Researcher: The target is a putative transposase from Pirellulaceae, possibly just one domain: MHHFLVTFTVPEELRSLLRSNQREGYAAIFACGSETIRDVGSATRSLKGCELGFFGVLHTWGRDPTVYHPHVHFVVPGGGVNKKLDRWQQTAENFLFDHGTACRVYKAKFADHLRELGLYDQVDASVWKKNGS

The starting design is a 74-residue minibinder: QFKVPKKLAEAVNELGEEKEEEAERNPGRYYSKNFLQAPITDAEAERLLKAARESDDEEAREELLRFFRRASER

Modelled complex:
């Protein structure tokens, strides 16, 4: 069985907002990342009807420990359980889901999460235009 | 969904750093999207599995071993 590393972070322009709102911001990366994996994974033909089991790990600093760089690494199996058919289904070894679709879905979900938290309007609109779809 | 032991979290972060270094050789692919998707090699999966085996939580350890090996571990 094969696995993928799927990493989500935020644009550099949002790091100060997350630094000031750490608990909520980190939870948003986790939630949006996991929701993206599930939504885009469910659209993958080889995983149709499957439930994905995966986990994520938060890391707040980069390779340089003085650089604030919040991100979540998800370890995602290239497969899932189809409970209706009672079987395991796998993806190809080098493909989990479309990269561009996942990126766009994540960005939209993250913006929506910040709106729900009341944090979206604290960010200059140009940041959303530059990094949104 | 899983409870992630500290040693496994550290191993995942180390792997993430390595994948990010690889991405720096092609930064438009990795940094401009705020998103990374990379296959985990068999050797890398064994590193994660080793870290999972060192967990003190027996139930979490068995769940993680199944997650990485799909009950085919020997």
């Amino acid at each position: 069985m094969h696995h993928f590393l799927v990493t989500f972070t935020v644009p550099e322009e949002l790091r100060s907002l997350l630094r000031s709102n750490q608990r909520e911001g980190y939870a948003a990366i986790f939630a949006c990342g996991s929701e993206t994996i599930r939504d885009v994974g469910s659209a993958t033909r080889s995983l149709k009807g499957c439930e994905l089991g995966f986990f994520g790990v938060l890391h707040t600093w980069g390779r340089d420990p003085t650089v604030y760089h919040p991100h979540v690494h998800f370890v995602v199996p290239g497969g899932g359980v189809n409970k209706k058919l009672d079987r395991w289904q796998q993806t190809a070894e080098n493909f989990l889901f479309d990269h561009g679709t996942a990126c766009r879905v994540y960005k939209a979900k993250f913006a929506d999460h910040l709106r729900e938290l009341g944090l979206y309007d604290q960010v200059d609109a140009s940041v959303w235009k530059k990094n949104g779809s | 969904q899983f409870k992630v032991p500290k040693k496994l979290a550290e191993a995942v972060n180390e792997l993430g750093e390595e994948k990010e270094e690889e991405a720096e050789r092609n930064p438009g692919r990795y940094y401009s999207k705020n998103f990374l998707q990379a296959p985990i090699t068999d050797a890398e999966a064994e590193r994660l599995l080793k870290a999972a085996r060192e967990s003190d939580d027996e139930e979490a350890r068995e769940e993680l071993l199944r997650f990485f090996r799909r009950a085919s571990e020997r």

Where does it sit?

Modeller: The binder's strand pairs with the target's strand from His3 to Thr9, beside target Phe97 and His99. Its first and third helices cover a hydrophobic patch around target Phe55 and Val75. All structures and outcomes here are computed, so they are plausible but untested by experiment.

Researcher: What happens if binder Phe2 goes to Met, Ser32 to Thr and Gln37 to Ile?

Modeller: The mutant comes out ahead in the prediction and becomes the parent sequence. On the strand, Ile37 trades a hydrogen bond to target Phe97's backbone for packing against target Phe4, Val6, Phe97 and His99, a mostly nonpolar surface that plausibly suits it. Thr32 reaches target His99, while Met2 keeps target Phe55 but loses Phe54. No mutation can be credited separately.

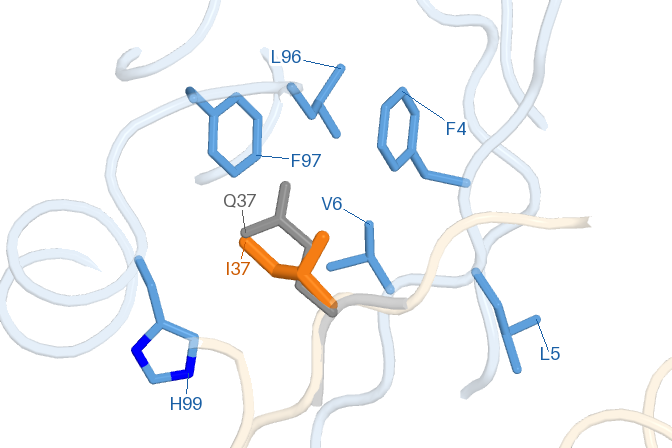
Gln37 to Ile near target Phe4, Val6 and Phe97, with the old side chain gray, the new orange and target residues blue. Only one of the repeated predictions is pictured each time, with dashes for its possible hydrogen bonds; the description keeps to bonds found in a majority of the models.

Researcher: Next, Leu8 to Thr, Glu20 to Tyr and Phe35 to Ile?

Modeller: These are predicted to be harmless, without displacing the parent sequence. Thr8 still touches target Phe55, and Tyr20 meets target Thr7. Ile35 loses target Val6 but keeps Phe8 and Cys103 and adds Tyr106, so an aromatic ring seems unnecessary there.

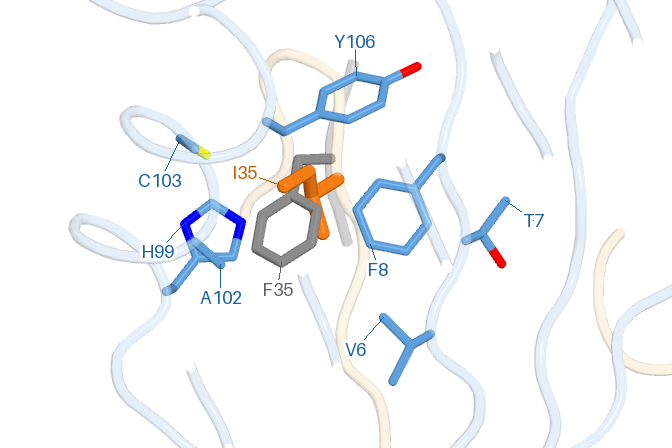
Phe35 to Ile beside target Phe8, Cys103 and Tyr106.

Researcher: Glu24 to Asp, Ile37 to Thr and Phe68 to Ile?

Modeller: The modelled interaction gets weaker. The shorter Asp24 loses the salt bridge to target Arg63, Thr37 retains only target Phe4, and Ile68, in the third helix, lets go of target His3, Phe55 and Val75. Any of these could be responsible.

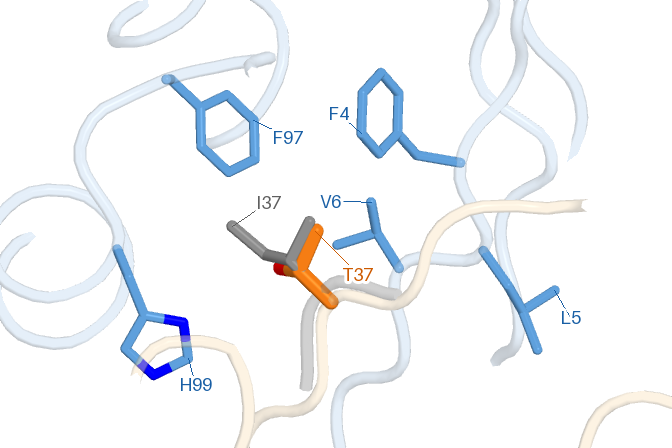
Ile37 to Thr near target Phe4, Val6 and Phe97.

Researcher: How about Gln1 to Leu, Val12 to Thr and Ile37 to Asn?

Modeller: That is expected to hurt. Leu1 cannot make glutamine's hydrogen bond to target Gly56. In the first helix, Thr12 keeps target Val57 but loses Phe55, His73 and Val75. Asn37 hydrogen-bonds to target His99 but gives up its nonpolar neighbours. Polar groups probably suit both sites poorly.

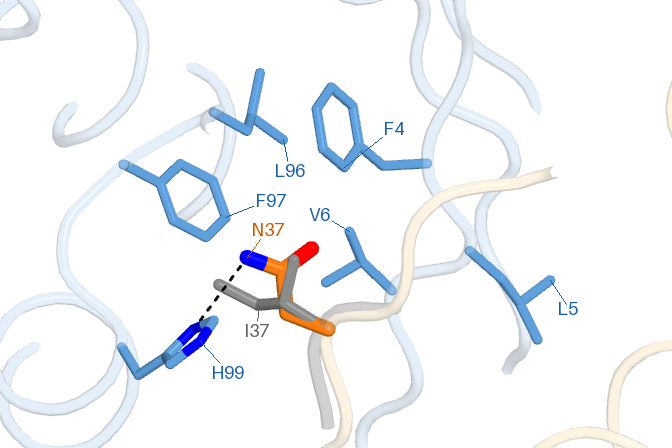
Ile37 to Asn near target Phe97 and His99.

Researcher: Glu20 to Leu, Glu21 to Ser and Phe35 to Val?

Modeller: The prediction hardly moves, and the parent sequence stays. Leu20 meets target Thr9, and Val35 still rests on target Phe8 and Cys103. Ser21 forfeits a salt bridge to target Arg63, which is apparently dispensable or offset by new hydrogen bonds from binder Glu17.

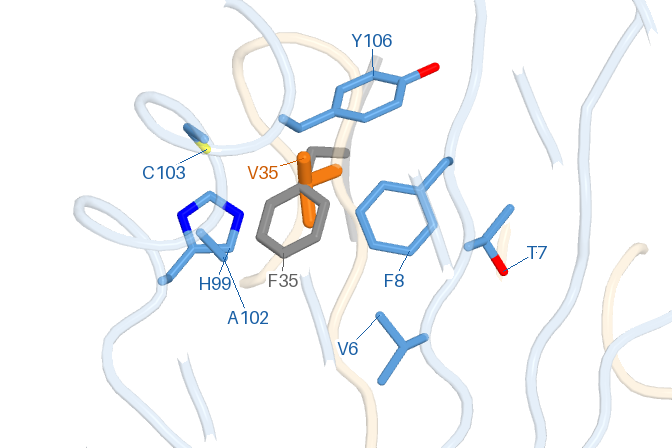
Phe35 to Val beside target Phe8 and Cys103.

Researcher: And Glu21 to Leu, Tyr31 to Val and Lys33 to Glu?

Modeller: This set is computed to be neutral and is not kept. In the loop, Glu33 replaces a like-charge approach to target Lys130 with a salt bridge to target Lys107. Leu21 loses its own bridge to target Arg63, perhaps cancelling the gain. Tyr31 had little contact to lose.

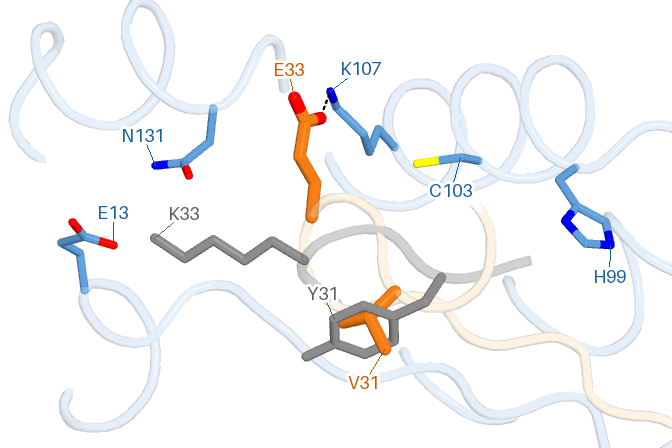
Lys33 to Glu and Tyr31 to Val, with target His99 and Lys107.

Researcher: What about Gly16 to Glu, Ile40 to Thr and Phe68 to His?

Modeller: The mutant falls far behind in the prediction, with no reliable placement from which to read contacts. In the parent sequence, Gly16 lies near target Leu5 and His73, Ile40 covers target His3, Phe4 and Leu5, and Phe68 meets the hydrophobic patch. Crowding or added polarity could be the cause.

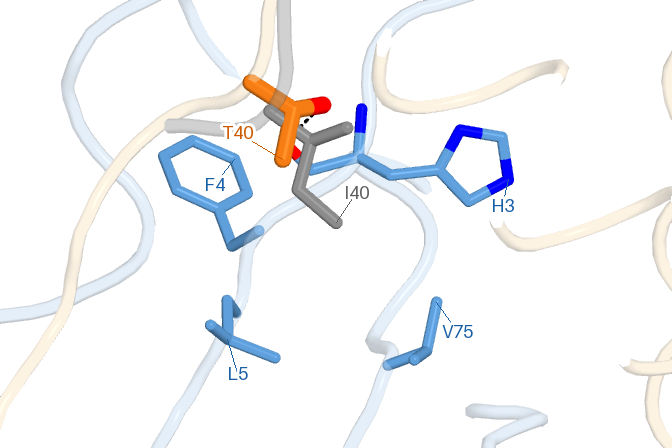
Ile40 to Thr near target His3, Phe4 and Leu5.

Researcher: Val4 to Leu, Gly16 to Gln and Leu36 to Ala?

Modeller: They are predicted to be very harmful. Leu4 adds target Val57, Ala36 keeps its backbone pairing with target Thr7, and Gln16 reaches target Leu5, Thr7 and His73. However, binder Ala9, Val12 and Lys19 lose contacts, suggesting that added bulk shifts the first helix.

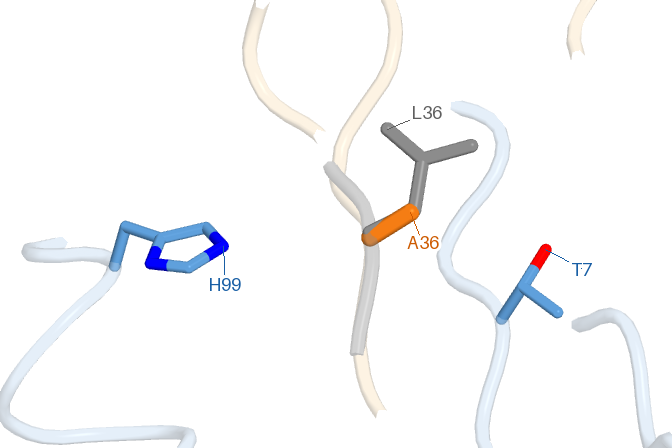
Leu36 to Ala beside target Thr7 and His99.

Researcher: Ala9 to Ile, Arg29 to Glu and Arg74 to Met?

Modeller: The modelled interaction is essentially unchanged, as is the parent sequence. Ile9 touches target Val57 just as alanine did. Glu29 loses only a glancing contact with target His99, and Met74, at the binder's tail, leaves target Trp88 without apparent cost.

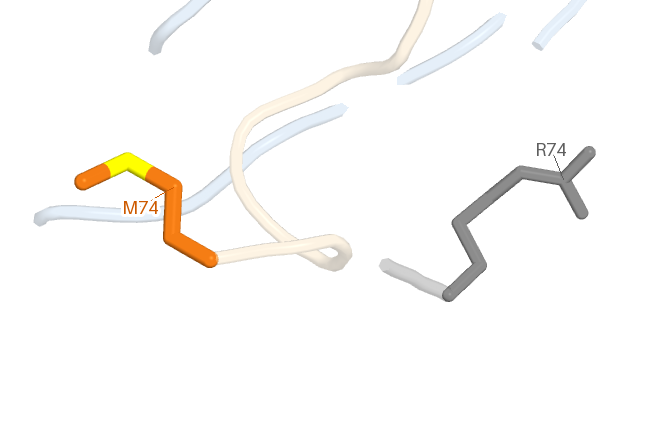
Arg74 to Met, with the old binder laid onto the new pose and no target residue close enough to draw.

Researcher: Then Leu36 to Ile, Phe67 to Tyr and Ala71 to Asp?

Modeller: The combination is computed to be unfavorable. Ile36 preserves the strand pairing, and Asp71 adds target Trp88. Tyr67 hydrogen-bonds to the backbone of target Gly53 and Val75, but loses packing against His3 and Val75. Burying a hydroxyl may cost more than those bonds repay.

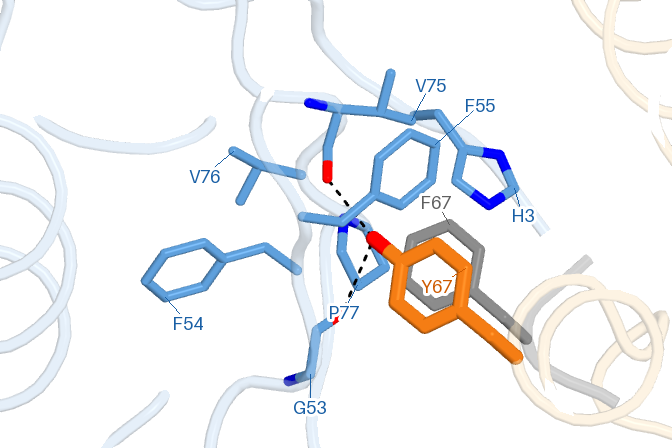
Phe67 to Tyr among target Gly53, Phe55 and Val75.

Researcher: Gln1 to Val, Asn13 to Glu and Tyr31 to Asn?

Modeller: This mutant comes out behind in the prediction. Glu13 gains hydrogen bonds to target His59, His71 and His73, and Asn31's backbone bonds to target His99. But Val1 loses glutamine's hold on target Phe30, Phe55 and Gly56, as leucine did, which may outweigh them.

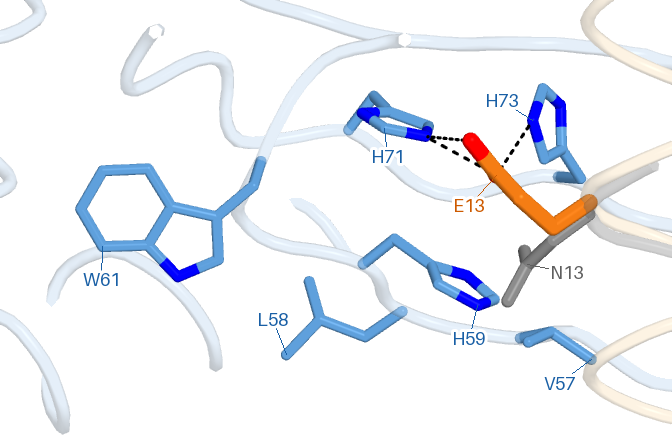
Asn13 to Glu near target His59, His71 and His73.

Researcher: Phe35 to Ala, Ala71 to Thr and Arg74 to Gln?

Modeller: The modelled interaction gets stronger, making this the parent sequence. Ala35 retains only target Phe8 and Cys103, while binder Asn34 gains a hydrogen bond to target Thr9 and Ile37 reaches target Leu96. Thr71 picks up target Trp88 as Gln74 leaves it. The strand may settle better without the ring, though that effect is not isolated.

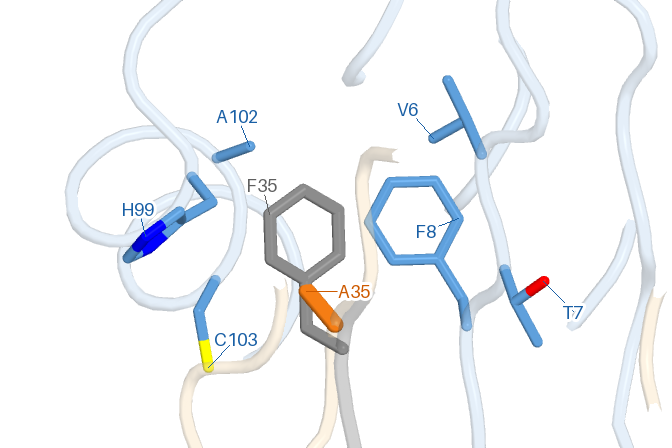
Phe35 to Ala beside target Phe8 and Cys103.

Researcher: Leu15 to Trp, Glu20 to Asp and Leu48 to Ile?

Modeller: These are expected to hurt badly. Trp15 presses on target Leu5, Asp20 hydrogen-bonds to target Thr7 and His73, and Ile48 loses a faint contact with target Val75. Binder Val12 and Phe67 lose some packing and Glu24 its salt bridge, so the bulky tryptophan may disturb the helices.

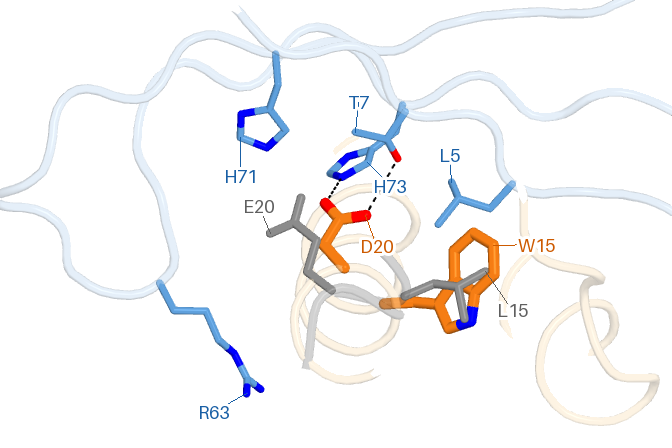
Glu20 to Asp and Leu15 to Trp, near target Leu5, Thr7 and His73.

Researcher: Val4 to Ile, Arg29 to Gln and Pro39 to Tyr?

Modeller: They are predicted to be harmful. Ile4 keeps target Phe55, and Gln29 has little to lose. Tyr39 extends from target Phe4 to His2 and Glu93, but binder Glu24, Asn34 and Ile37 each lose a contact. Proline may help shape the strand's end.

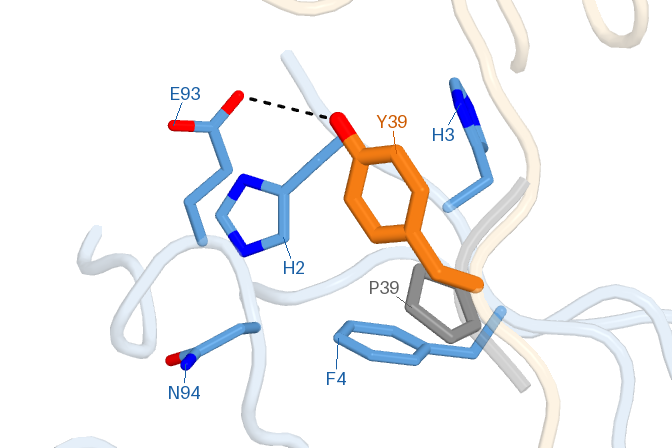
Pro39 to Tyr near target His2, Phe4 and Glu93.

Researcher: Val12 to Phe, Asn34 to Ala and Ala35 to Arg?

Modeller: This is computed to be strongly unfavorable, and the binder's position becomes uncertain. Phenylalanine may overfill valine's site on the patch, alanine removes the side chain that bonded to target Thr9, and arginine could put charge against target Phe8 and Cys103.

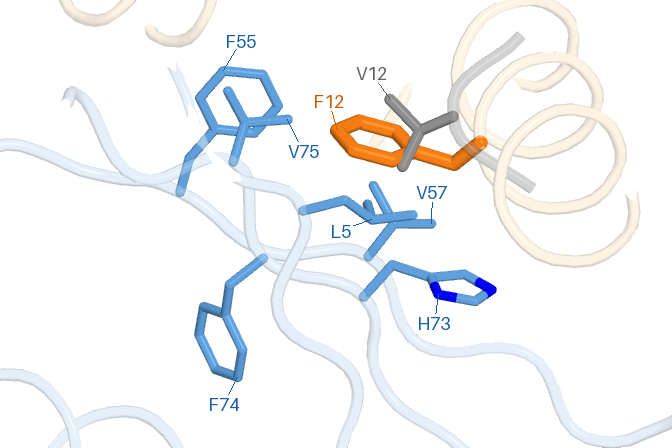
Val12 to Phe near target Phe55, Val57, His73 and Val75.

Researcher: Val12 to Ala, Gly16 to Glu and Thr71 to Pro?

Modeller: The modelled interaction gets much weaker. Ala12 only grazes target Val57 and His73, Glu16 pushes against target Leu5 and His73, and Pro71, a helix breaker, leaves target Met1 and Trp88. Every mutant replacing Gly16 fares very badly, hinting at limited room, although other mutations always accompany it.

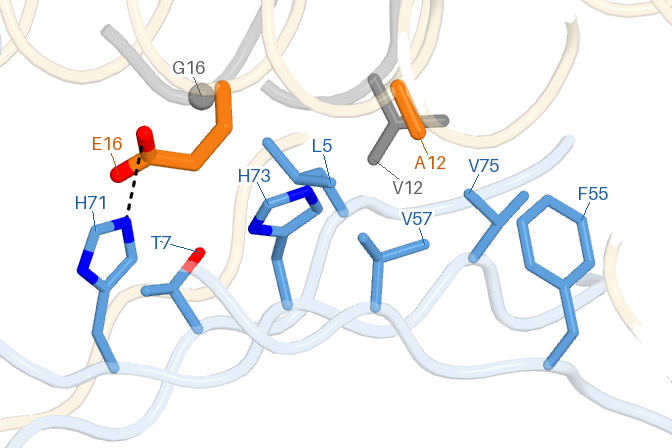
Val12 to Ala and Gly16 to Glu, near target Leu5, Val57 and His73.

Researcher: Which design is best overall?

Modeller: The one carrying Phe2 to Met, Ser32 to Thr, Phe35 to Ala, Gln37 to Ile, Ala71 to Thr and Arg74 to Gln. It comes out ahead of the start, with a confidently predicted interface: QMKVPKKLAEAVNELGEEKEEEAERNPGRYYTKNALIAPITDAEAERLLKAARESDDEEAREELLRFFRRTSEQ

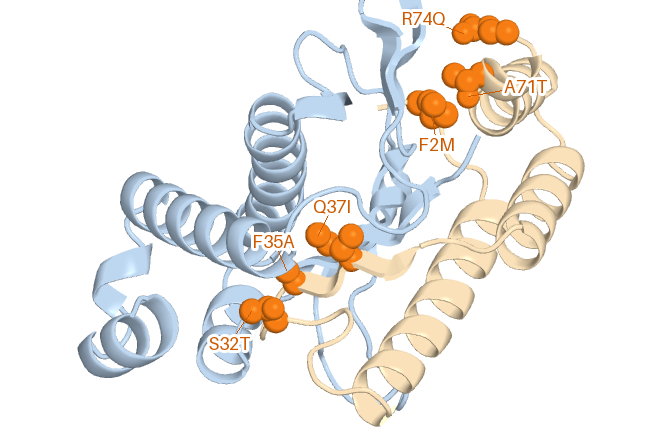
The final complex, with the target pale blue, the binder pale orange and side chains differing from the start as orange spheres.

Researcher: What does this target want from a binder?

Modeller: The predictions favor a strand paired with target His3 to Thr9, carrying binder Asn34, a nonpolar residue at 35, where alanine suffices, and hydrophobic Ile37, followed by Pro39 and Ile40. Over target Phe55 and Val75, they favor a medium-sized Val12 and aromatic Phe67 and Phe68, with tiny Gly16 nearby. At the edges, they favor keeping Gln1 for target Gly56 and Glu24 for target Arg63, while binder positions 9, 21 and 74 appear tolerant.

Since the mutations come in groups, each preference is an inference. The predictions argue against bulk at binder positions 15 and 16, polar groups at 12, 37, 67 and 68, and extra hydrogen bonds bought at the expense of hydrophobic packing.